Side-chain changes in a minibinder designed against an Actinosynnema carrier domain

The target is a carrier domain-containing protein from Actinosynnema, or possibly one domain of it.

Target sequence: MTIQKITEDAAAERVALVWERALKVSPVAHDADFLSLGGNSLLLLSIITEVEDVFDVELDVDEVVEDLTVAGMARVVARTAG

Starting binder sequence: MEEEEEEYEAEIALDLLQILEVLTQYTEEIFKAILAELAEKAEDDDDEGKELYSILMQIYRRYFIVFIRIMRMLRREIKRAKQ

Computed backbone of the complex, before any changes:
Amino acid sequence: MTIQKITEDAAAERVALVWERALKVSPVAHDADFLSLGGNSLLLLSIITEVEDVFDVELDVDEVVEDLTVAGMARVVARTAG
Amino acid sequence: MEEEEEEYEAEIALDLLQILEVLTQYTEEIFKAILAELAEKAEDDDDEGKELYSILMQIYRRYFIVFIRIMRMLRREIKRAKQ
């Protein structure tokens, strides 16, 4: 069975919506820093959990924390789903 | 008897999860307050302030990793008991 690949750009659009809901800000630029947007550990857990559900994947938290932006998280999603 | 033991372990995991959710809010406030103070010193070209800011930021990022891993572990324990 072939799993359809998700591009980083396509993933980023959906990830941005998750961030916007959790952080209660809009729009969220794909390169905006999570901490600068008011992020914290509980918000990050909520975001990761929802993204994992949306894309049906399990994200490597170490990789996510290396680049806490929408683009960074989308890259981890695309790599995990691919 | 194994079902009763799993339910007890899940209750402990749920208690720990709820406690961690509260404690992390205080931990976050402390991290952010100290980081803000050190950021002020770094803007004043204080070399020690720059170094401590960098170190504390690294610790804070690792805290995210540990926190999330522990929360995931506790959630799995709770889910296993309900299956």

All structures and outcomes described here are computed predictions, and none has been tested by experiment.

The first round puts leucine in place of Met57, which lies on the binder's second helix and rests against the target's Leu35. The design ranks about the same, and the mutation is not kept. Leu57 only grazes Leu35. Elsewhere, the binder's Phe64 reaches target Phe34, while its Arg69 loses a salt bridge to target Asp62. These shifts may offset one another.

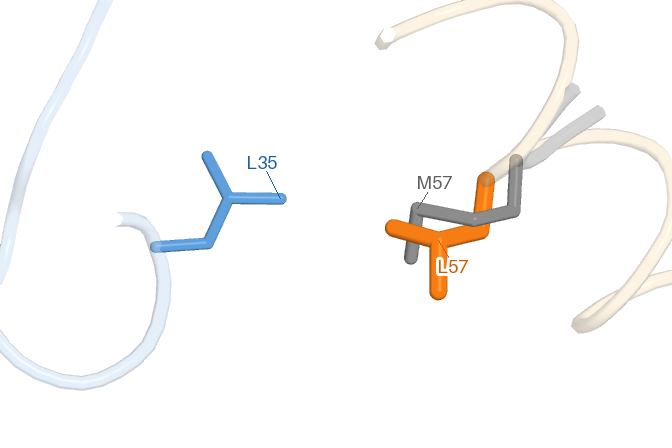
Leucine in place of Met57 near Leu35, with the old side chain in gray, the new one in orange and the target in blue. These views use one predicted model apiece and draw its polar contacts as dashes; only those that persist from model to model count as bonds in the text.

The second round tries aspartate in place of Lys32, a residue of the first helix that hydrogen bonds to the backbone of Gly39 in a target loop. Predicted binding is weaker. Asp32 makes no lasting contact, probably because a short, acidic side chain cannot replace lysine as a donor to a backbone carbonyl. A new salt bridge from binder Arg72 to target Glu58 does not make up the difference.

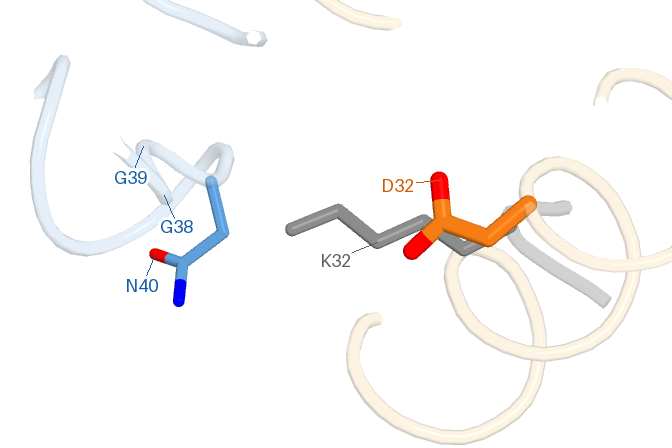
Aspartate in place of Lys32, with target residues Gly38, Gly39 and Asn40.

Next comes leucine in place of Ile68, which extends from the second helix to the target's Leu44, Leu45 and Val61. The modelled interface deteriorates. Leu68 keeps these partners and adds target Ile48, but the binder's neighbouring Ile65 loses Val61. Since the two side chains are equally large and nonpolar, this patch may be sensitive to where the chain branches.

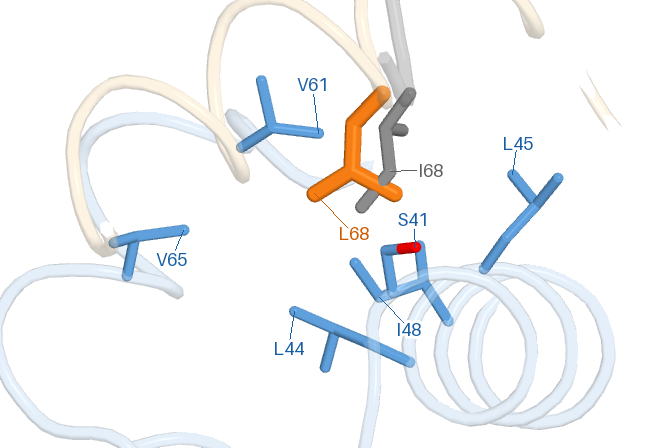
Leucine in place of Ile68, among target residues including Leu44, Leu45, Ile48 and Val61.

The fourth round combines tryptophan in place of Glu21, which only brushes target Leu42, with tyrosine in place of Ile68 at the same nonpolar patch. The pair ranks far worse. No reliable binding arrangement emerges, so there are no new contacts to interpret. Either large ring could crowd the interface, and their effects cannot be separated.

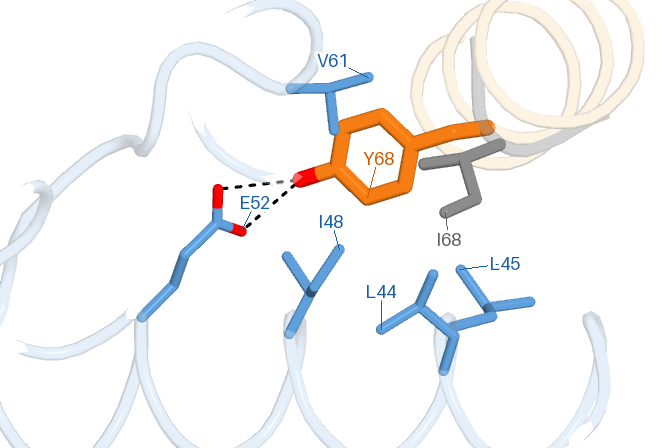
Tyrosine in place of Ile68, with target residues Leu44, Leu45, Ile48, Glu52 and Val61.

In the fifth round the binder has tryptophan in place of Phe64, a second-helix residue lying among the target's Leu35, Asn40, Ser41, Leu44 and Leu68. The modelled interface improves, and this becomes the best design so far. Trp64 gives up Asn40, keeps the other partners and gains Phe34. Its broader ring probably fills this largely hydrophobic site more completely.

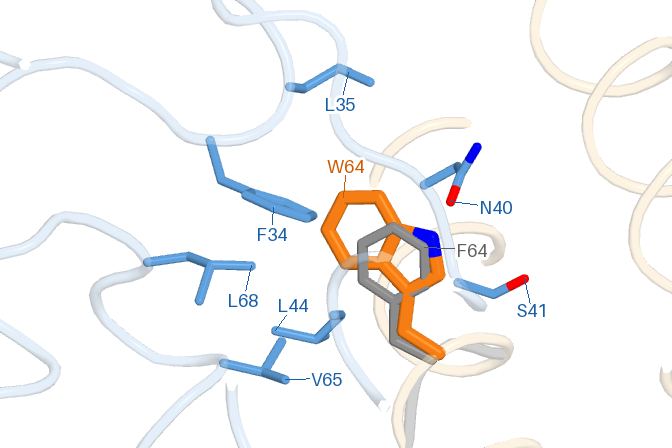
Tryptophan in place of Phe64, surrounded by target residues including Phe34, Leu35, Ser41, Leu44 and Leu68.

With Trp64 carried forward, the sixth round introduces isoleucine in place of Met57 and proline in place of Arg61. The original residues contact target Leu35 and Val65, respectively. The combination is predicted to be severely damaging, and the binder cannot be placed with confidence. Proline lacks the backbone NH that sustains a helix and is a plausible cause, although the isoleucine may contribute.

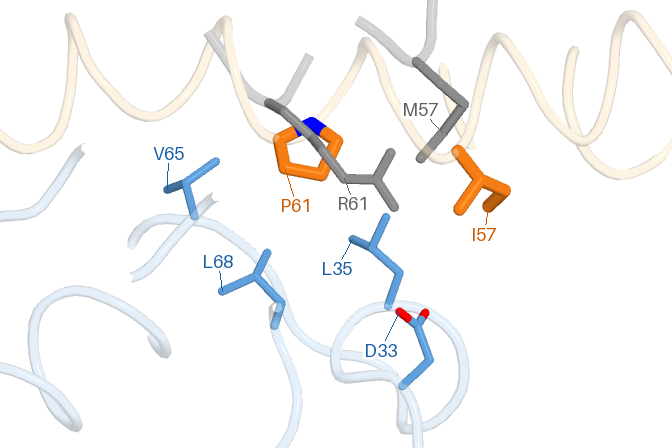
Proline in place of Arg61 and isoleucine in place of Met57, near target Asp33, Leu35, Val65 and Leu68.

The seventh round tests phenylalanine in place of Tyr63, a second-helix residue in only glancing contact with target Ser41. Predicted binding is much weaker. Phe63 is just as marginal a contact, but binder Thr24 loses its hydrogen bond to Ser41, and binder Glu28 no longer packs against that serine. The tyrosine hydroxyl may help organize these polar groups, though the contacts do not fully explain so large an effect.

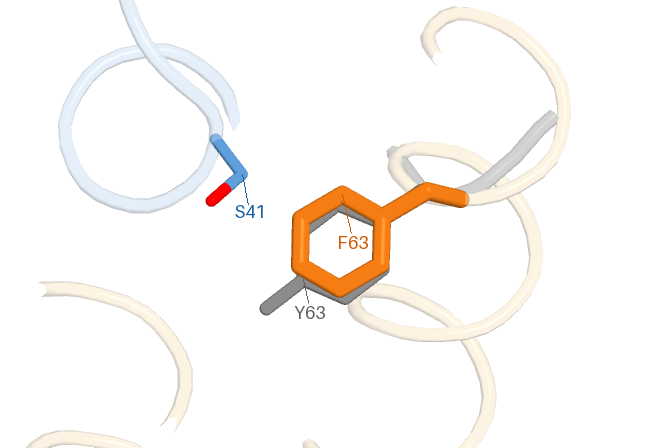
Phenylalanine in place of Tyr63, beside target Ser41.

The eighth round changes the first helix, with lysine in place of Gln25 and glutamine in place of Glu28. Gln25 lies against target Leu42, while Glu28 touches Asn40 and hydrogen bonds to both the backbone and side chain of Ser41. This design ranks far below the best so far. Lys25 still meets Leu42 and Gln28 keeps the hydrogen bonds, but Gln28 stops packing against Ser41 and binder Lys32 loses its bond to target Gly39. A neutral amide may suit Ser41 less well than a carboxylate, or the added positive charge may be unfavourable.

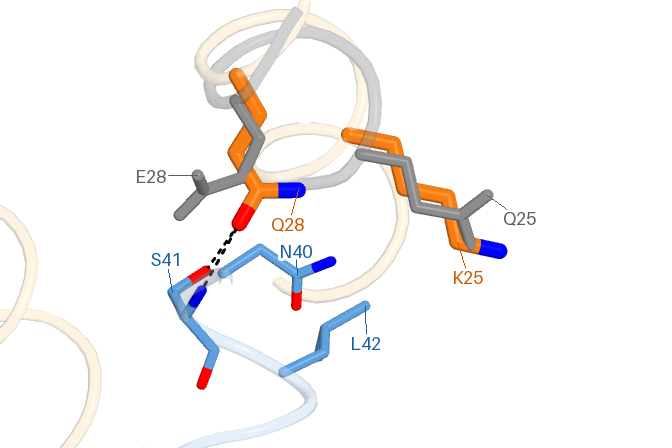
Glutamine in place of Glu28 and lysine in place of Gln25, with target Asn40, Ser41 and Leu42.

The ninth round pairs phenylalanine in place of Tyr60, which contacts target Leu35, with asparagine in place of Arg61, which contacts target Val65. The modelled interface deteriorates sharply, leaving no trustworthy arrangement of the two proteins. Loss of the tyrosine hydroxyl could matter, as could exchanging the long arginine for a short residue less suited to a helix.

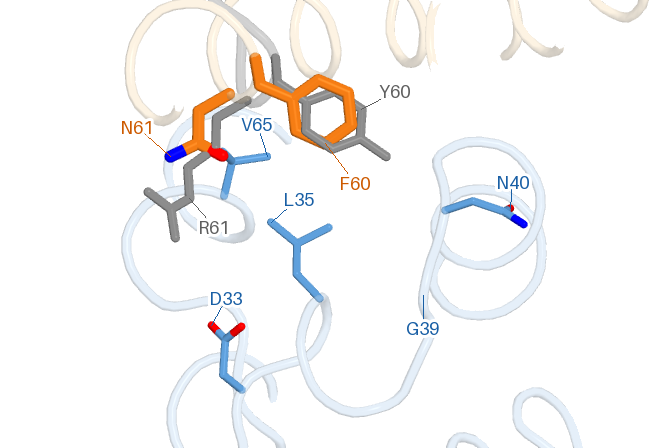
Phenylalanine in place of Tyr60 and asparagine in place of Arg61, near target residues including Leu35 and Val65.

In the tenth round, leucine in place of Tyr63 accompanies tyrosine in place of Arg75. Tyr63 sits at the fringe of target Ser41, and Arg75, late in the second helix, leans on target Leu45. Together the mutations are expected to hurt greatly, and the position of the binder becomes uncertain. The result agrees with the earlier sensitivity of Tyr63, but does not reveal what Tyr75 would do alone.

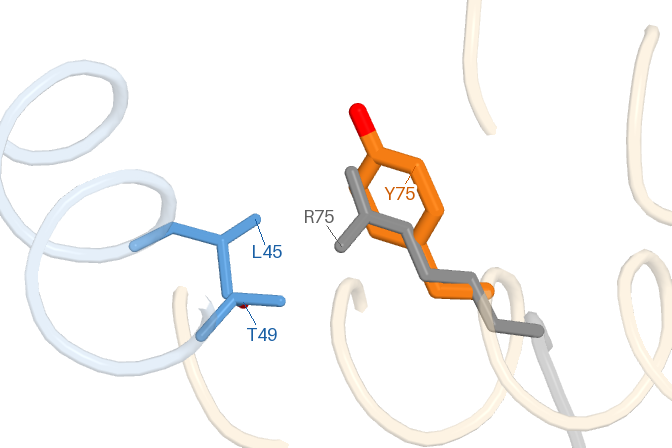
Tyrosine in place of Arg75, with target Leu45 and Thr49.

The eleventh round uses leucine in place of Trp64 and glycine in place of Ile68. Between them, the original residues cover the target's Phe34, Leu35, Ser41, Leu44, Leu45, Val61 and Leu68. Predicted binding is far weaker. Leu64 retains only Ser41 and Leu44, and Gly68 scarcely reaches Leu45. The smaller residues probably leave much of this nonpolar surface uncovered, and glycine may also loosen the helix.

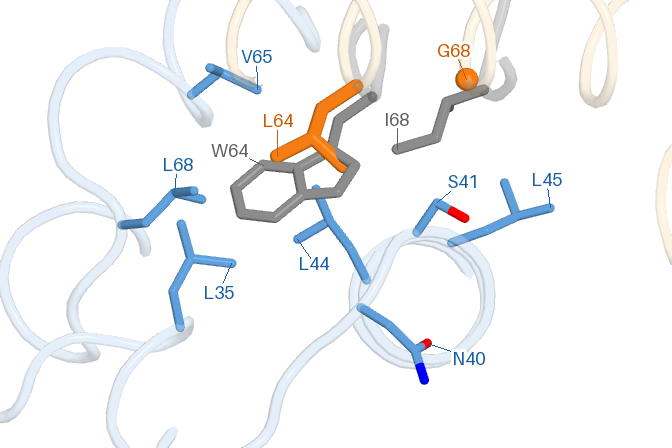
Leucine in place of Trp64 and glycine in place of Ile68, with target residues including Leu35, Ser41, Leu44, Leu45 and Leu68.

The twelfth round puts tyrosine in place of both Trp64 and Phe67. Trp64 occupies the site around target Phe34 and Leu44, while Phe67, a helical turn away, lies against target Ser41, Leu42 and Leu45. The variant ranks much worse and has no dependable modelled complex. Both mutations bring a hydroxyl into mostly nonpolar surroundings, where it may lose contact with water without finding another partner.

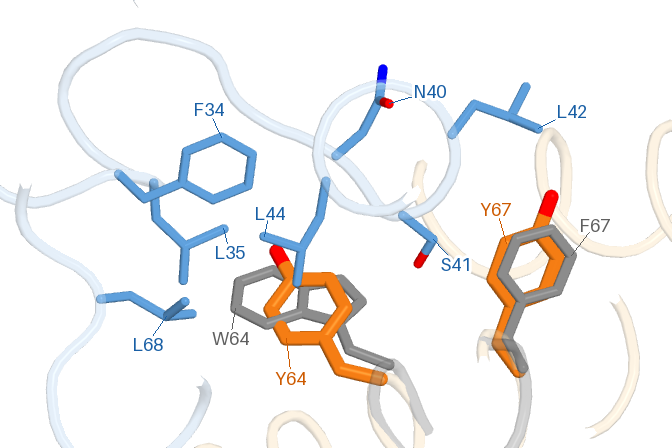
Tyrosine in place of Trp64 and Phe67, with target residues including Phe34, Ser41, Leu42 and Leu44.

The thirteenth round combines tryptophan in place of Phe67 with leucine in place of Met71. Both original side chains rest on target Leu45, and Phe67 also meets Ser41 and Leu42. The pair is predicted to be very damaging, and how it would dock is unresolved. There may be too little room over Leu45 for a larger ring or a branched replacement for flexible methionine, but neither is tested alone.

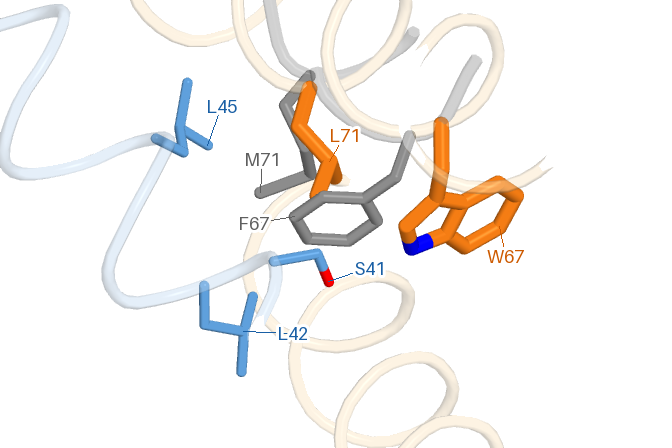
Tryptophan in place of Phe67 and leucine in place of Met71, with target Ser41, Leu42 and Leu45.

The fourteenth round examines tyrosine in place of Trp64 by itself, at the site lined by target Phe34, Leu35, Ser41, Leu44 and Leu68. Predicted binding is weaker. Tyr64 touches all of these and Asn40 too, so the list of contacts does not explain the decline; a narrower ring with a polar tip may simply fit less well. The loss is smaller than in the twelfth round, suggesting that Tyr67 adds harm there.

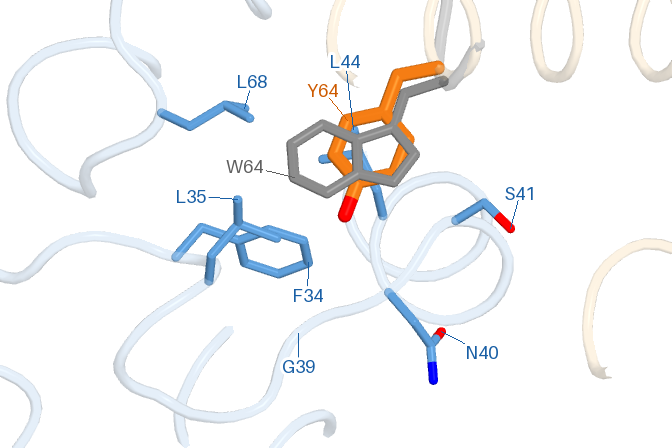
Tyrosine in place of Trp64, with target residues including Phe34, Leu35, Asn40, Leu44 and Leu68.

The fifteenth round places asparagine in the binder in place of Tyr60, whose ring lies against target Leu35. The mutation is expected to hurt. Asn60 has no stable contact with the target, and the bond from binder Lys32 to target Gly39 disappears. Asparagine is probably too short and polar to cover Leu35.

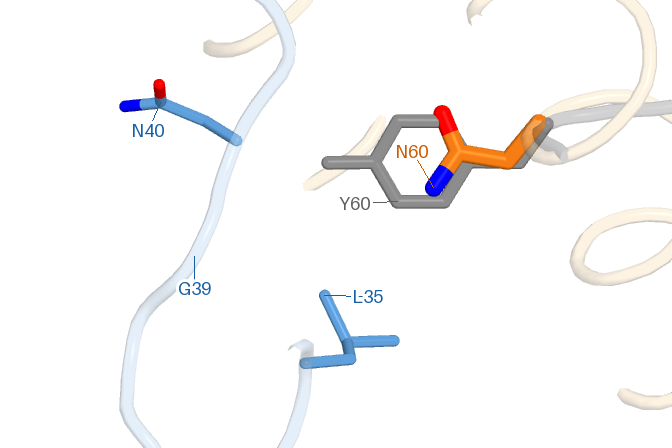
Asparagine in place of Tyr60, near target Leu35, Gly39 and Asn40.

The sixteenth round brings aspartate in place of Glu28, the partner of target Asn40 and Ser41, and threonine in place of Ile70, which has no regular target contact. The pair is predicted to be advantageous, and both mutations enter the best design so far. Asp28 preserves the packing and both kinds of hydrogen bond to Ser41, Thr70 stays clear of the target, and binder Trp64 gains target Val65. A shorter carboxylate might seat the binder more closely, but an indirect effect of Thr70 is also possible.

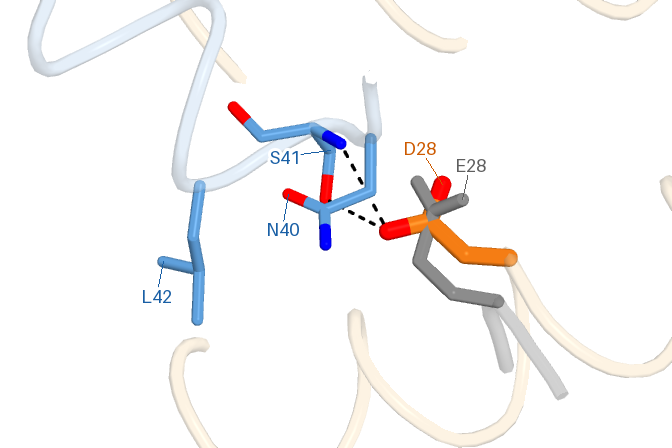
Aspartate in place of Glu28, with target Asn40, Ser41 and Leu42.

On this new background, the seventeenth round tries alanine in place of Leu52 and glycine in place of Ile68. The binder's Leu52 does not steadily touch the target, whereas Ile68 contacts its Leu44, Leu45 and Val61. The modelled interface deteriorates. Ala52 remains out of contact, Gly68 hardly meets Leu45, and binder Gln25 loses target Leu42. Lost hydrophobic packing at position 68 is a likely reason, although Ala52 could affect the binder's own fold.

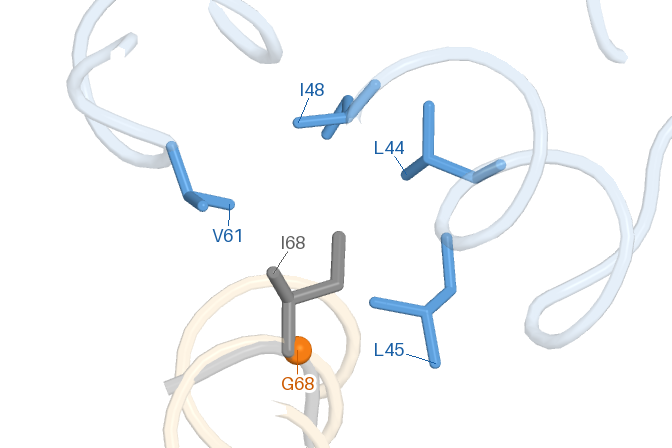
Glycine in place of Ile68, opposite target Leu44, Leu45, Ile48 and Val61.

The eighteenth round introduces arginine in place of Lys79, which lies near the end of the second helix without a persistent target contact. The change is predicted to be tolerated, with no clear gain, and is not kept. Arg79 also stays away from the target, so exchanging one positive side chain for another presumably matters little.

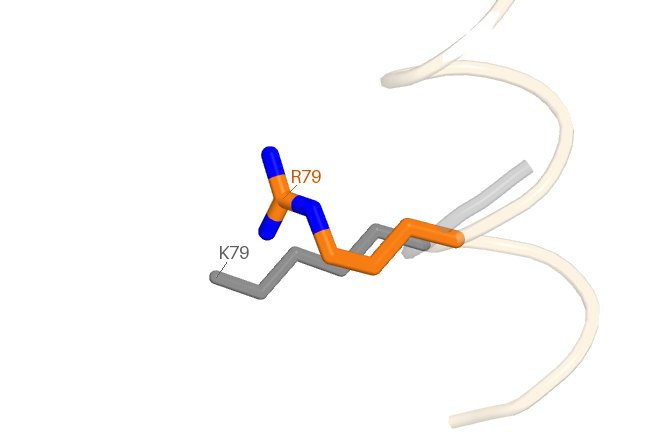
Arginine in place of Lys79, with no target residue close enough to be drawn.

The best design overall is that of the sixteenth round, carrying Asp28, Trp64 and Thr70. It ranks far better than the starting design, and its interface is predicted with confidence.

Final binder sequence: MEEEEEEYEAEIALDLLQILEVLTQYTDEIFKAILAELAEKAEDDDDEGKELYSILMQIYRRYWIVFIRTMRMLRREIKRAKQ

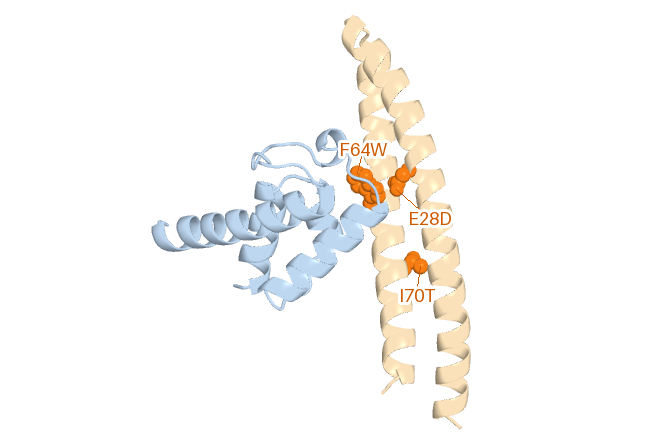
The whole final complex, with the target in pale blue, the binder in pale orange and the side chains that differ from the start as orange spheres.

Against this target, the predictions favor a closely fitted hydrophobic face on the binder's second helix. Tryptophan is the best residue tried at position 64, where it finally meets target Phe34, Ser41, Leu44, Val65 and Leu68. Isoleucine is preferred at position 68, against target Leu44, Leu45 and Val61, even over leucine. The binder's Phe67 and Met71 cover target Leu45, and its Tyr60 and Met57 cover Leu35, although position 57 also accepts leucine.

Around this core, the predictions favor polar groups that engage the target's Gly39 to Ser41 segment: an acidic residue at binder position 28 and Thr24 for Ser41, and Lys32 for the backbone of Gly39. Tyr63 is best retained despite its slight direct contact. The binder's Arg69 and Arg72 form modelled salt bridges with target Asp62 and Glu52, although neither is mutated here. The changes to avoid, as predicted, are tyrosine at 64, aspartate at 32, asparagine at 60 and loss of the hydroxyl at 63. Glycine at 68, proline at 61 and larger rings at 67 or 68 also appear unfavourable, with the reservation that each is seen only alongside another mutation.